Side-chain edits in a minibinder against a DUF4440 protein

The starting design is a 93-residue minibinder that lays its second and third helices against a mostly helical surface of a DUF4440 domain-containing protein from Bacteroidota. All structures and outcomes described here are computational predictions, untested by experiment.

Target sequence: MKGIIFLLSFLTVSGIGYAQSKNDQQLEEIRKVIIASNAIYSDLANKGDGSILTRYTDDACLMPPNSAPICGRDNILNFFKGGPKVHSKFVVQHIYGDGNDFVTEESSYELYDLDHNKIDEGKVLVIWKKTAAGWKMHRDMFSSNRTTH

Starting binder sequence: ERLGISREEVEAVFTPSVLDVMRSAAEQNGGELSPSMVKALLQIRADNGGLTPEQREYLRRLQASPSFLAVLNRALASPDNEATIDALYENFG

The two are predicted to dock like this:
């Protein structure tokens, strides 16, 4: 038992340094993938044909302000079908996580109507999950910076 | 590298909305797309339908071409979608 603990301690020390360096490289690549996915987001949502669901896990929840969480494919699709068509712009502020199974995105957003008038701005906190089909949004929370009237 | 598809097929892959998305993503990455960004955007394009088997093969061959990223980034520097398509077709039509 003591020999097993010694081997685990040795491997832990060596693995921590290596894993941290690899994690930084993975997080930077994941940031770029998130930027790309965010850039096409509102186009997919505006199609209204379920294309937006390809960016979410099957058991994802969307968490808009003043609402209970909206979970699952049908409910998320109905949210986008029931809302106005918009152009979104996201700016990734921070990426956190292990880079293997989950990462957290902290971002700002702006929304524009189809005539290019700004109609909202706020912040997003998104938990991304690694799937066989790539990184997908698992928990997507957003909140407007605008004050209530 | 000539890949044997028409200009109309290049336009079907690189729609105006796809090109605008690529420019927006590049702006957030210092003005250019990285290999991982292009891979993600083209995979999302392929997953969201409307491509023939020939157009899917075209995407696969483009991503295998060593010059594709450089040509794409140069072509996207123009905001003119017709000029961007002309450049892509000239190099990879």

From binder helix 2, V21 rests on target A39 and I40, while Q28 lies against target I35 and hydrogen-bonds to the backbone of target F90. Binder S34, in the connecting loop, meets target K32. Along helix 3, S36 hydrogen-bonds to target E29, M37 covers target K32 and I35, and L41 sits on target A36. Farther along, binder I44 contacts target S37, I40 and R55, and binder N48 reaches target L44 and S51.

The first design makes the binder edit S36V, replacing the serine that hydrogen-bonds to target E29. Predicted affinity rises sharply, and this becomes the current lead. The valine gives up the hydrogen bond and nestles against target K32 and V33. Covering a valine and the aliphatic part of a lysine probably repays more here than a polar bond that must compete with water.

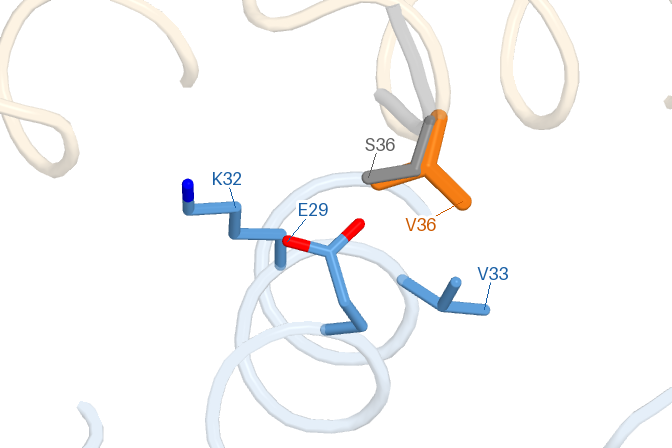
S36V beside target E29, K32 and V33, with the old side chain gray, the new one orange and target residues blue. Throughout, dashed lines are the polar contacts of just the one model drawn; the text counts only contacts that most of the models share.

The next design pairs S24K with N48T. Binder S24 has no lasting contact with the target, while N48 in the current lead touches target L44, S51 and T54, with a hydrogen bond to T54 and a backbone hydrogen bond to target K47. The modelled interaction gets stronger, and both edits are carried forward. The threonine keeps only target L44 and S51, and the lysine finds no steady partner. These contacts do not explain the gain, and neither edit can be credited alone.

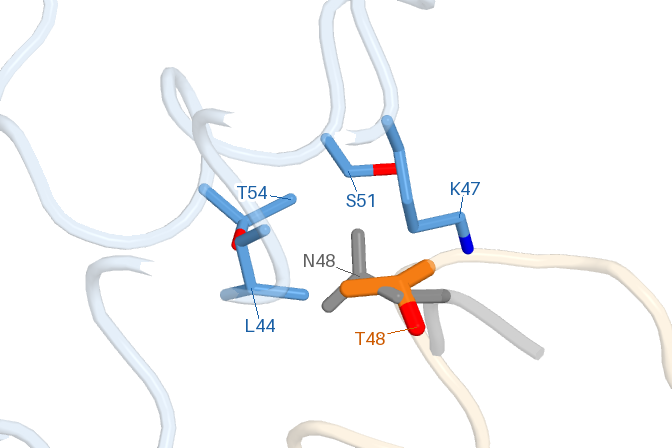
N48T with target L44, K47, S51 and T54.

V21I and Q28P together alter the valine on target A39 and I40 and the glutamine that reaches target I35 and the F90 backbone. Predicted binding is greatly reduced. The isoleucine retains only I40, and the proline only I35. Binder K24 gains a salt bridge to target D43, but several helix 3 contacts disappear. Proline cannot supply the glutamine's hydrogen bond and tends to distort helices, making it a plausible cause, though the isoleucine may contribute.

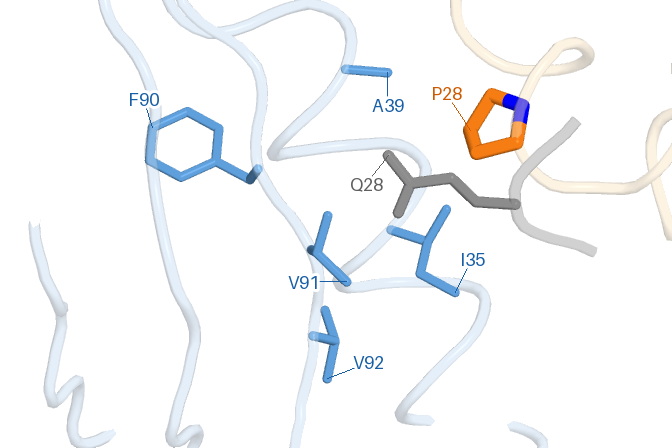
Q28P with target I35, A39, F90, V91 and V92.

Another design combines Q28H, at the same glutamine, with T48L, at the threonine beside target L44 and S51. Predicted affinity falls steeply. The histidine still meets target I35 and the leucine keeps the threonine's partners, but the bond to target F90 is gone and the binder shifts, parting its V21 from target A39 and its M37 from target I35. The glutamine's bond may help position the binder, although its role is not isolated.

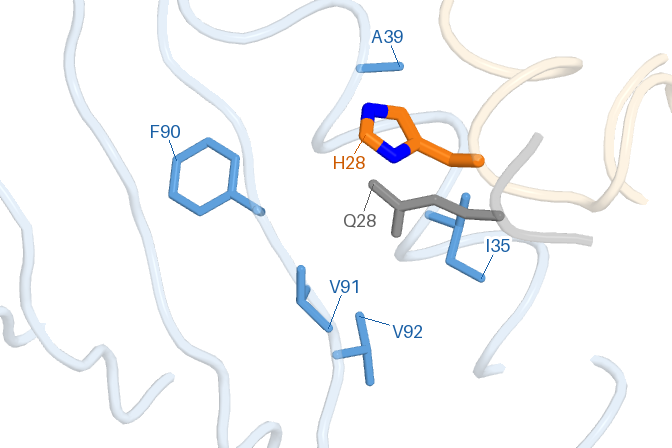
Q28H with target I35, A39, F90, V91 and V92.

V36A shortens the valine lying against target K32 and V33. The modelled interaction gets much weaker. Alanine only grazes these residues and target E29, which suggests that the current lead, as it stands, depends on the valine's packing at this end of helix 3.

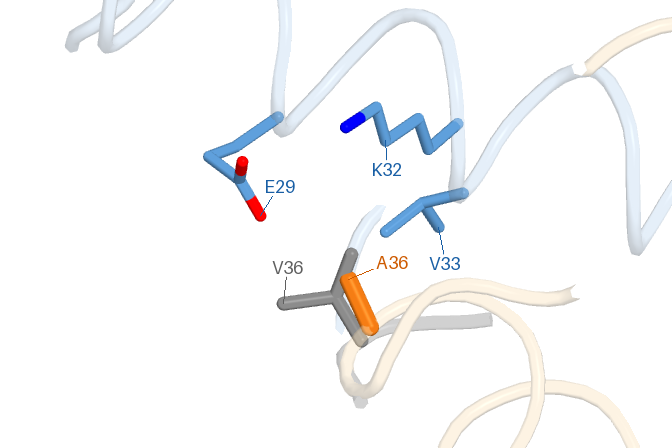
V36A with target E29, K32 and V33.

V21A and D47E come next, trimming the valine on target A39 and I40 and lengthening an aspartate that just brushes target T54. Predicted binding is improved, and this design becomes the current lead. The alanine keeps the valine's partners, while the glutamate lies against T54 and forms salt bridges with target R55 and K136. Binder S17 gains a hydrogen bond to target D43, although binder D20 also nears that like charge and binder T48 leaves target L44. The glutamate's extra methylene probably brings its charge within reach of the basic residues, and the alanine may let helix 2 settle closer. Their shares of the gain cannot be separated.

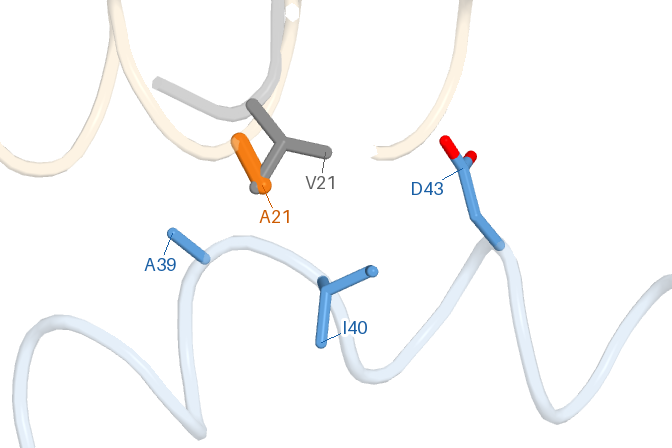
V21A with target A39, I40 and D43.

Q43R replaces a helix 3 glutamine that hydrogen-bonds to the backbone of target A133. The result is a large fall in predicted affinity. The binder sits differently, with the arginine against target F6, near the amino terminus, and binder M37 no longer on target A36. The longer, charged side chain may be unable to fit where the neutral amide does.

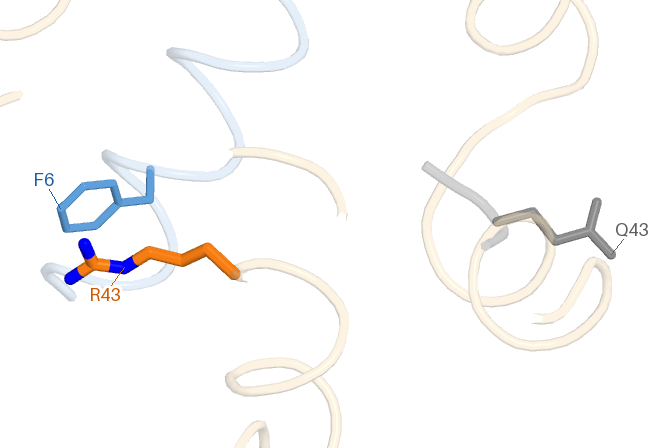
Q43R with target F6, the old binder overlaid on the new pose.

S17W and V36R change the serine bonded to target D43 and the valine that now contacts target E29, K32 and V33. The modelled interaction gets weaker. The tryptophan spreads over target I40, D43 and L44 without the hydrogen bond, and the arginine keeps only V33, forming no salt bridge with E29. Binder Q28, M37 and T48 each lose some packing, so the added bulk seems to disturb the fit, despite new contacts from binder S34 and A40.

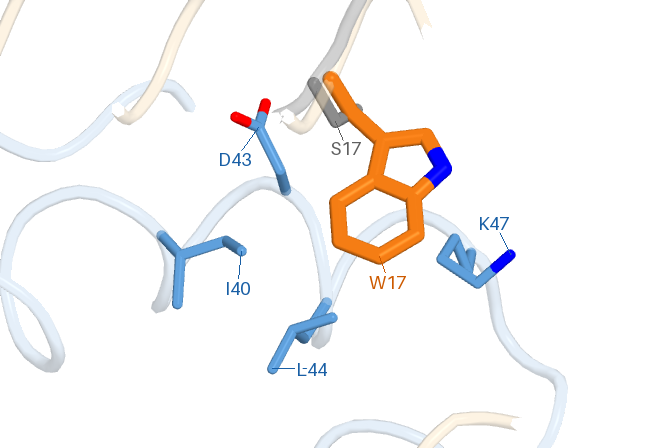
S17W with target I40, D43, L44 and K47.

The following design joins S17K, again at the partner of target D43, to S34Y, at a loop serine now only skimming target K32. Predicted binding is reduced. The lysine makes a salt bridge with D43, the tyrosine leans on K32, and binder N29 hydrogen-bonds to K32 too. However, binder Q28 loses target I35 and binder M37 loses target A36. Attractive contacts at the edges apparently fail to make up for looser packing in the middle.

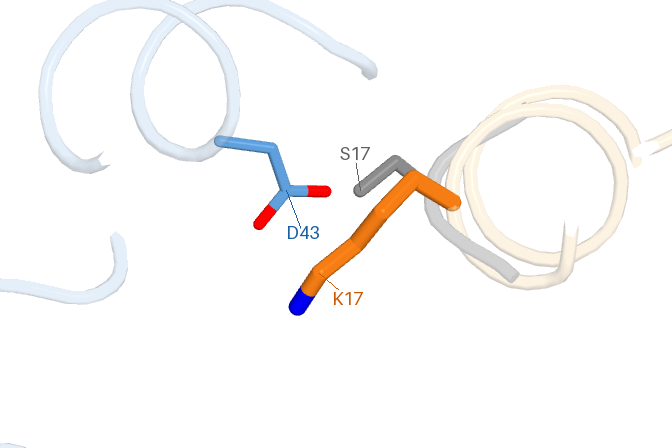
S17K with target D43.

A21F and V36Y put aromatic rings in place of the alanine on target A39 and I40 and the valine on target E29, K32 and V33. Predicted affinity falls a long way. The phenylalanine leaves A39 to lie across target I40, D43 and L44, and the tyrosine engages only E29, to which it hydrogen-bonds. Some contacts appear elsewhere, but binder S17 separates from target D43 and binder Q28 from target I35. One or both rings are probably too large for the spaces the smaller residues occupy.

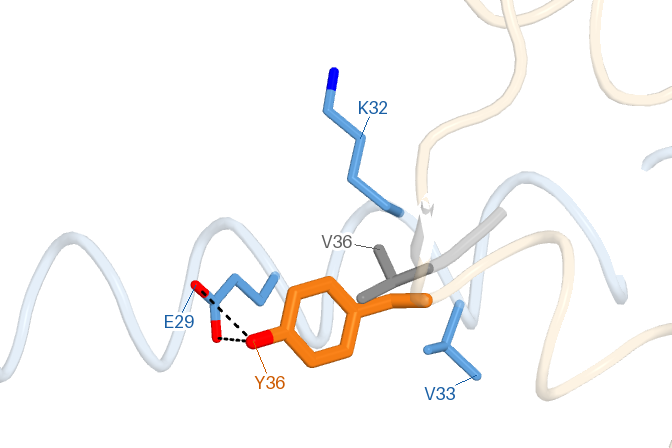
V36Y with target E29, K32 and V33.

D20N neutralizes the aspartate near target D43, and its companion edit I44V shortens the isoleucine on target S37, I40 and R55. Predicted binding is essentially unchanged, so the current lead stays. The asparagine hardly reaches D43, the valine keeps I40 and R55 but not S37, and binder Q43 loses its bond to target A133. Relief of charge repulsion may offset the lost contacts, or neither edit may matter much.

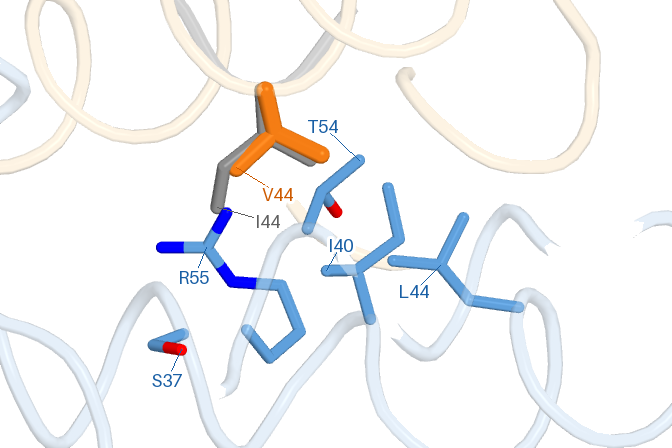
I44V with target S37, I40, L44, T54 and R55.

A40L enlarges a binder alanine in glancing contact with target V33 and A36. The modelled interaction becomes far weaker. The leucine finds no stable partner, and the binder moves, its V36 leaving target E29 and its I44 leaving target S37. The alanine's light contact probably reflects a narrow gap with no room for leucine.

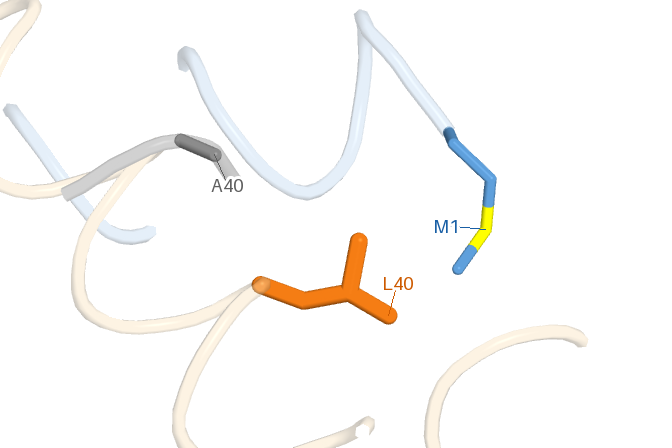
A40L with target M1, the old binder overlaid on the new pose.

A21V restores the valine over target A39 and I40, while M37F replaces the methionine spanning target K32, I35 and A36. Predicted binding is sharply reduced. The valine keeps the alanine's partners, and the phenylalanine holds I35 and A36 but trades K32 for A39. Binder Q28 loses its packing on target I35, as does binder S17 on target D43. A rigid ring may follow this surface less well than flexible methionine, and the valine may also hold helix 2 farther out.

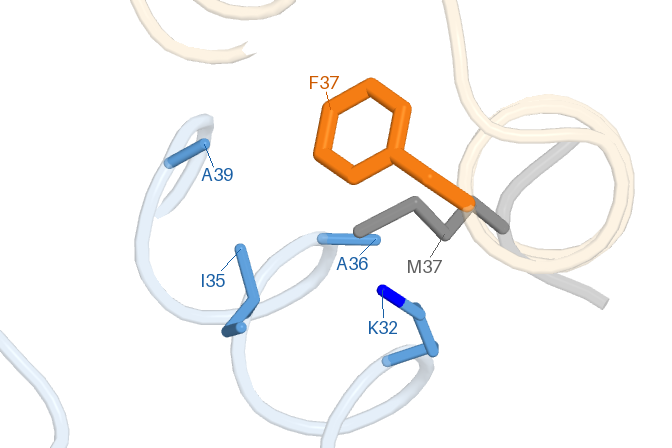
M37F with target K32, I35, A36 and A39.

I44L swaps the binder isoleucine on target S37, I40 and R55 for its isomer. Predicted affinity falls. Leucine keeps S37 and R55 but loses I40. Since valine retains I40 in a design that fares about as well as the current lead, branching at the beta carbon seems to be the shape that suits this spot.

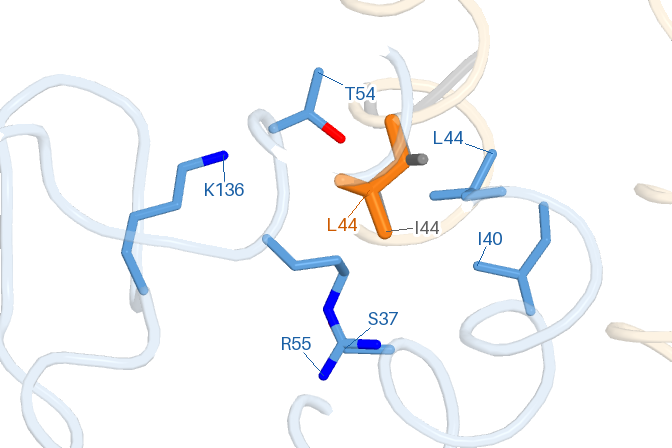
I44L with target S37, I40, L44, T54, R55 and K136.

V18L and A21I enlarge a valine at the fringe of target I40 and the alanine on target A39 and I40. With these edits the modelled interaction gets weaker. The leucine has no steady contact, while the isoleucine keeps the alanine's partners and adds target D43. Binder S17 loses its packing on D43, and binder I44 loses target S37. This again suggests crowding at binder position 21, although that position is never edited alone.

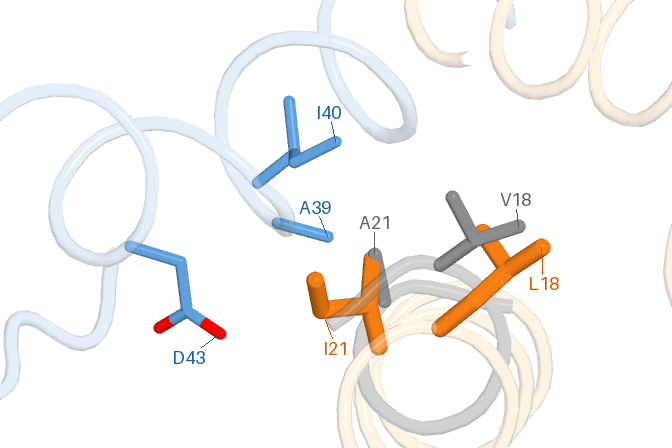
A21I and V18L with target A39, I40 and D43.

V36A is now made in the current lead carrying A21 and E47, where the valine contacts target E29, K32 and V33. Predicted binding is about the same, and the edit is not kept. As before, alanine only grazes those residues. Binder A40 settles onto target V33, and binder Q43 loses its bond to target A133. The edit that was so costly earlier is tolerated here, perhaps because the contacts gained with V21A and D47E make the binder less reliant on this valine.

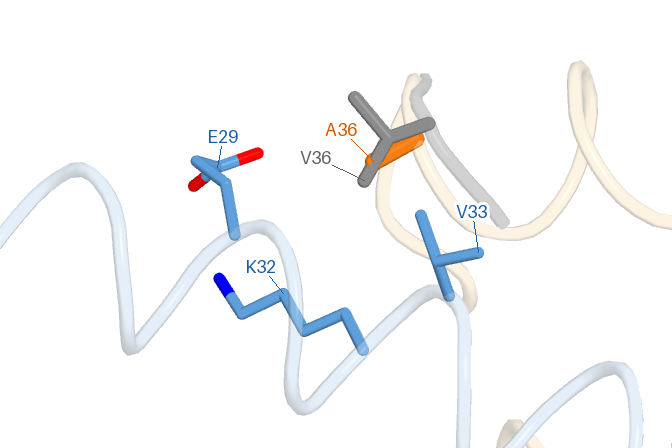
V36A beside target E29, K32 and V33.

The best design overall carries V21A, S24K, S36V, D47E and N48T. Its predicted binding is greatly improved over the start, and its interface is modelled with confidence.

Final binder sequence: ERLGISREEVEAVFTPSVLDAMRKAAEQNGGELSPVMVKALLQIRAETGGLTPEQREYLRRLQASPSFLAVLNRALASPDNEATIDALYENFG

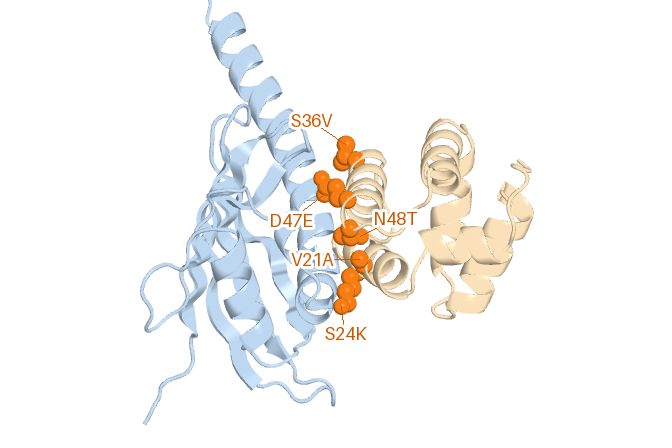
The whole final complex, with the target pale blue, the binder pale orange and side chains that differ from the start as orange spheres.

Against this target, the predictions favor a close-fitting aliphatic face along the stretch from target K32 to I40. On the binder, that means valine at 36, methionine at 37, leucine at 41 (never varied) and a beta-branched residue at 44, with alanines at 21 and 40, where room appears limited. Alanine can serve at 36, but only in the design that also has A21 and E47.

Around this face, they favor polar side chains of matching reach: binder E47 for target R55 and K136, binder S17 for target D43, and binder Q28 and Q43 for the target backbone at F90 and A133. Binder K24 and T48 are favored as a pair, for no evident structural reason. The clearest things to avoid in the binder are leucine at 40 or 44 and arginine at 43. Paired edits also argue against replacing Q28 or adding bulk at 17, 21, 36 and 37, where new contacts tend to come at the expense of existing ones.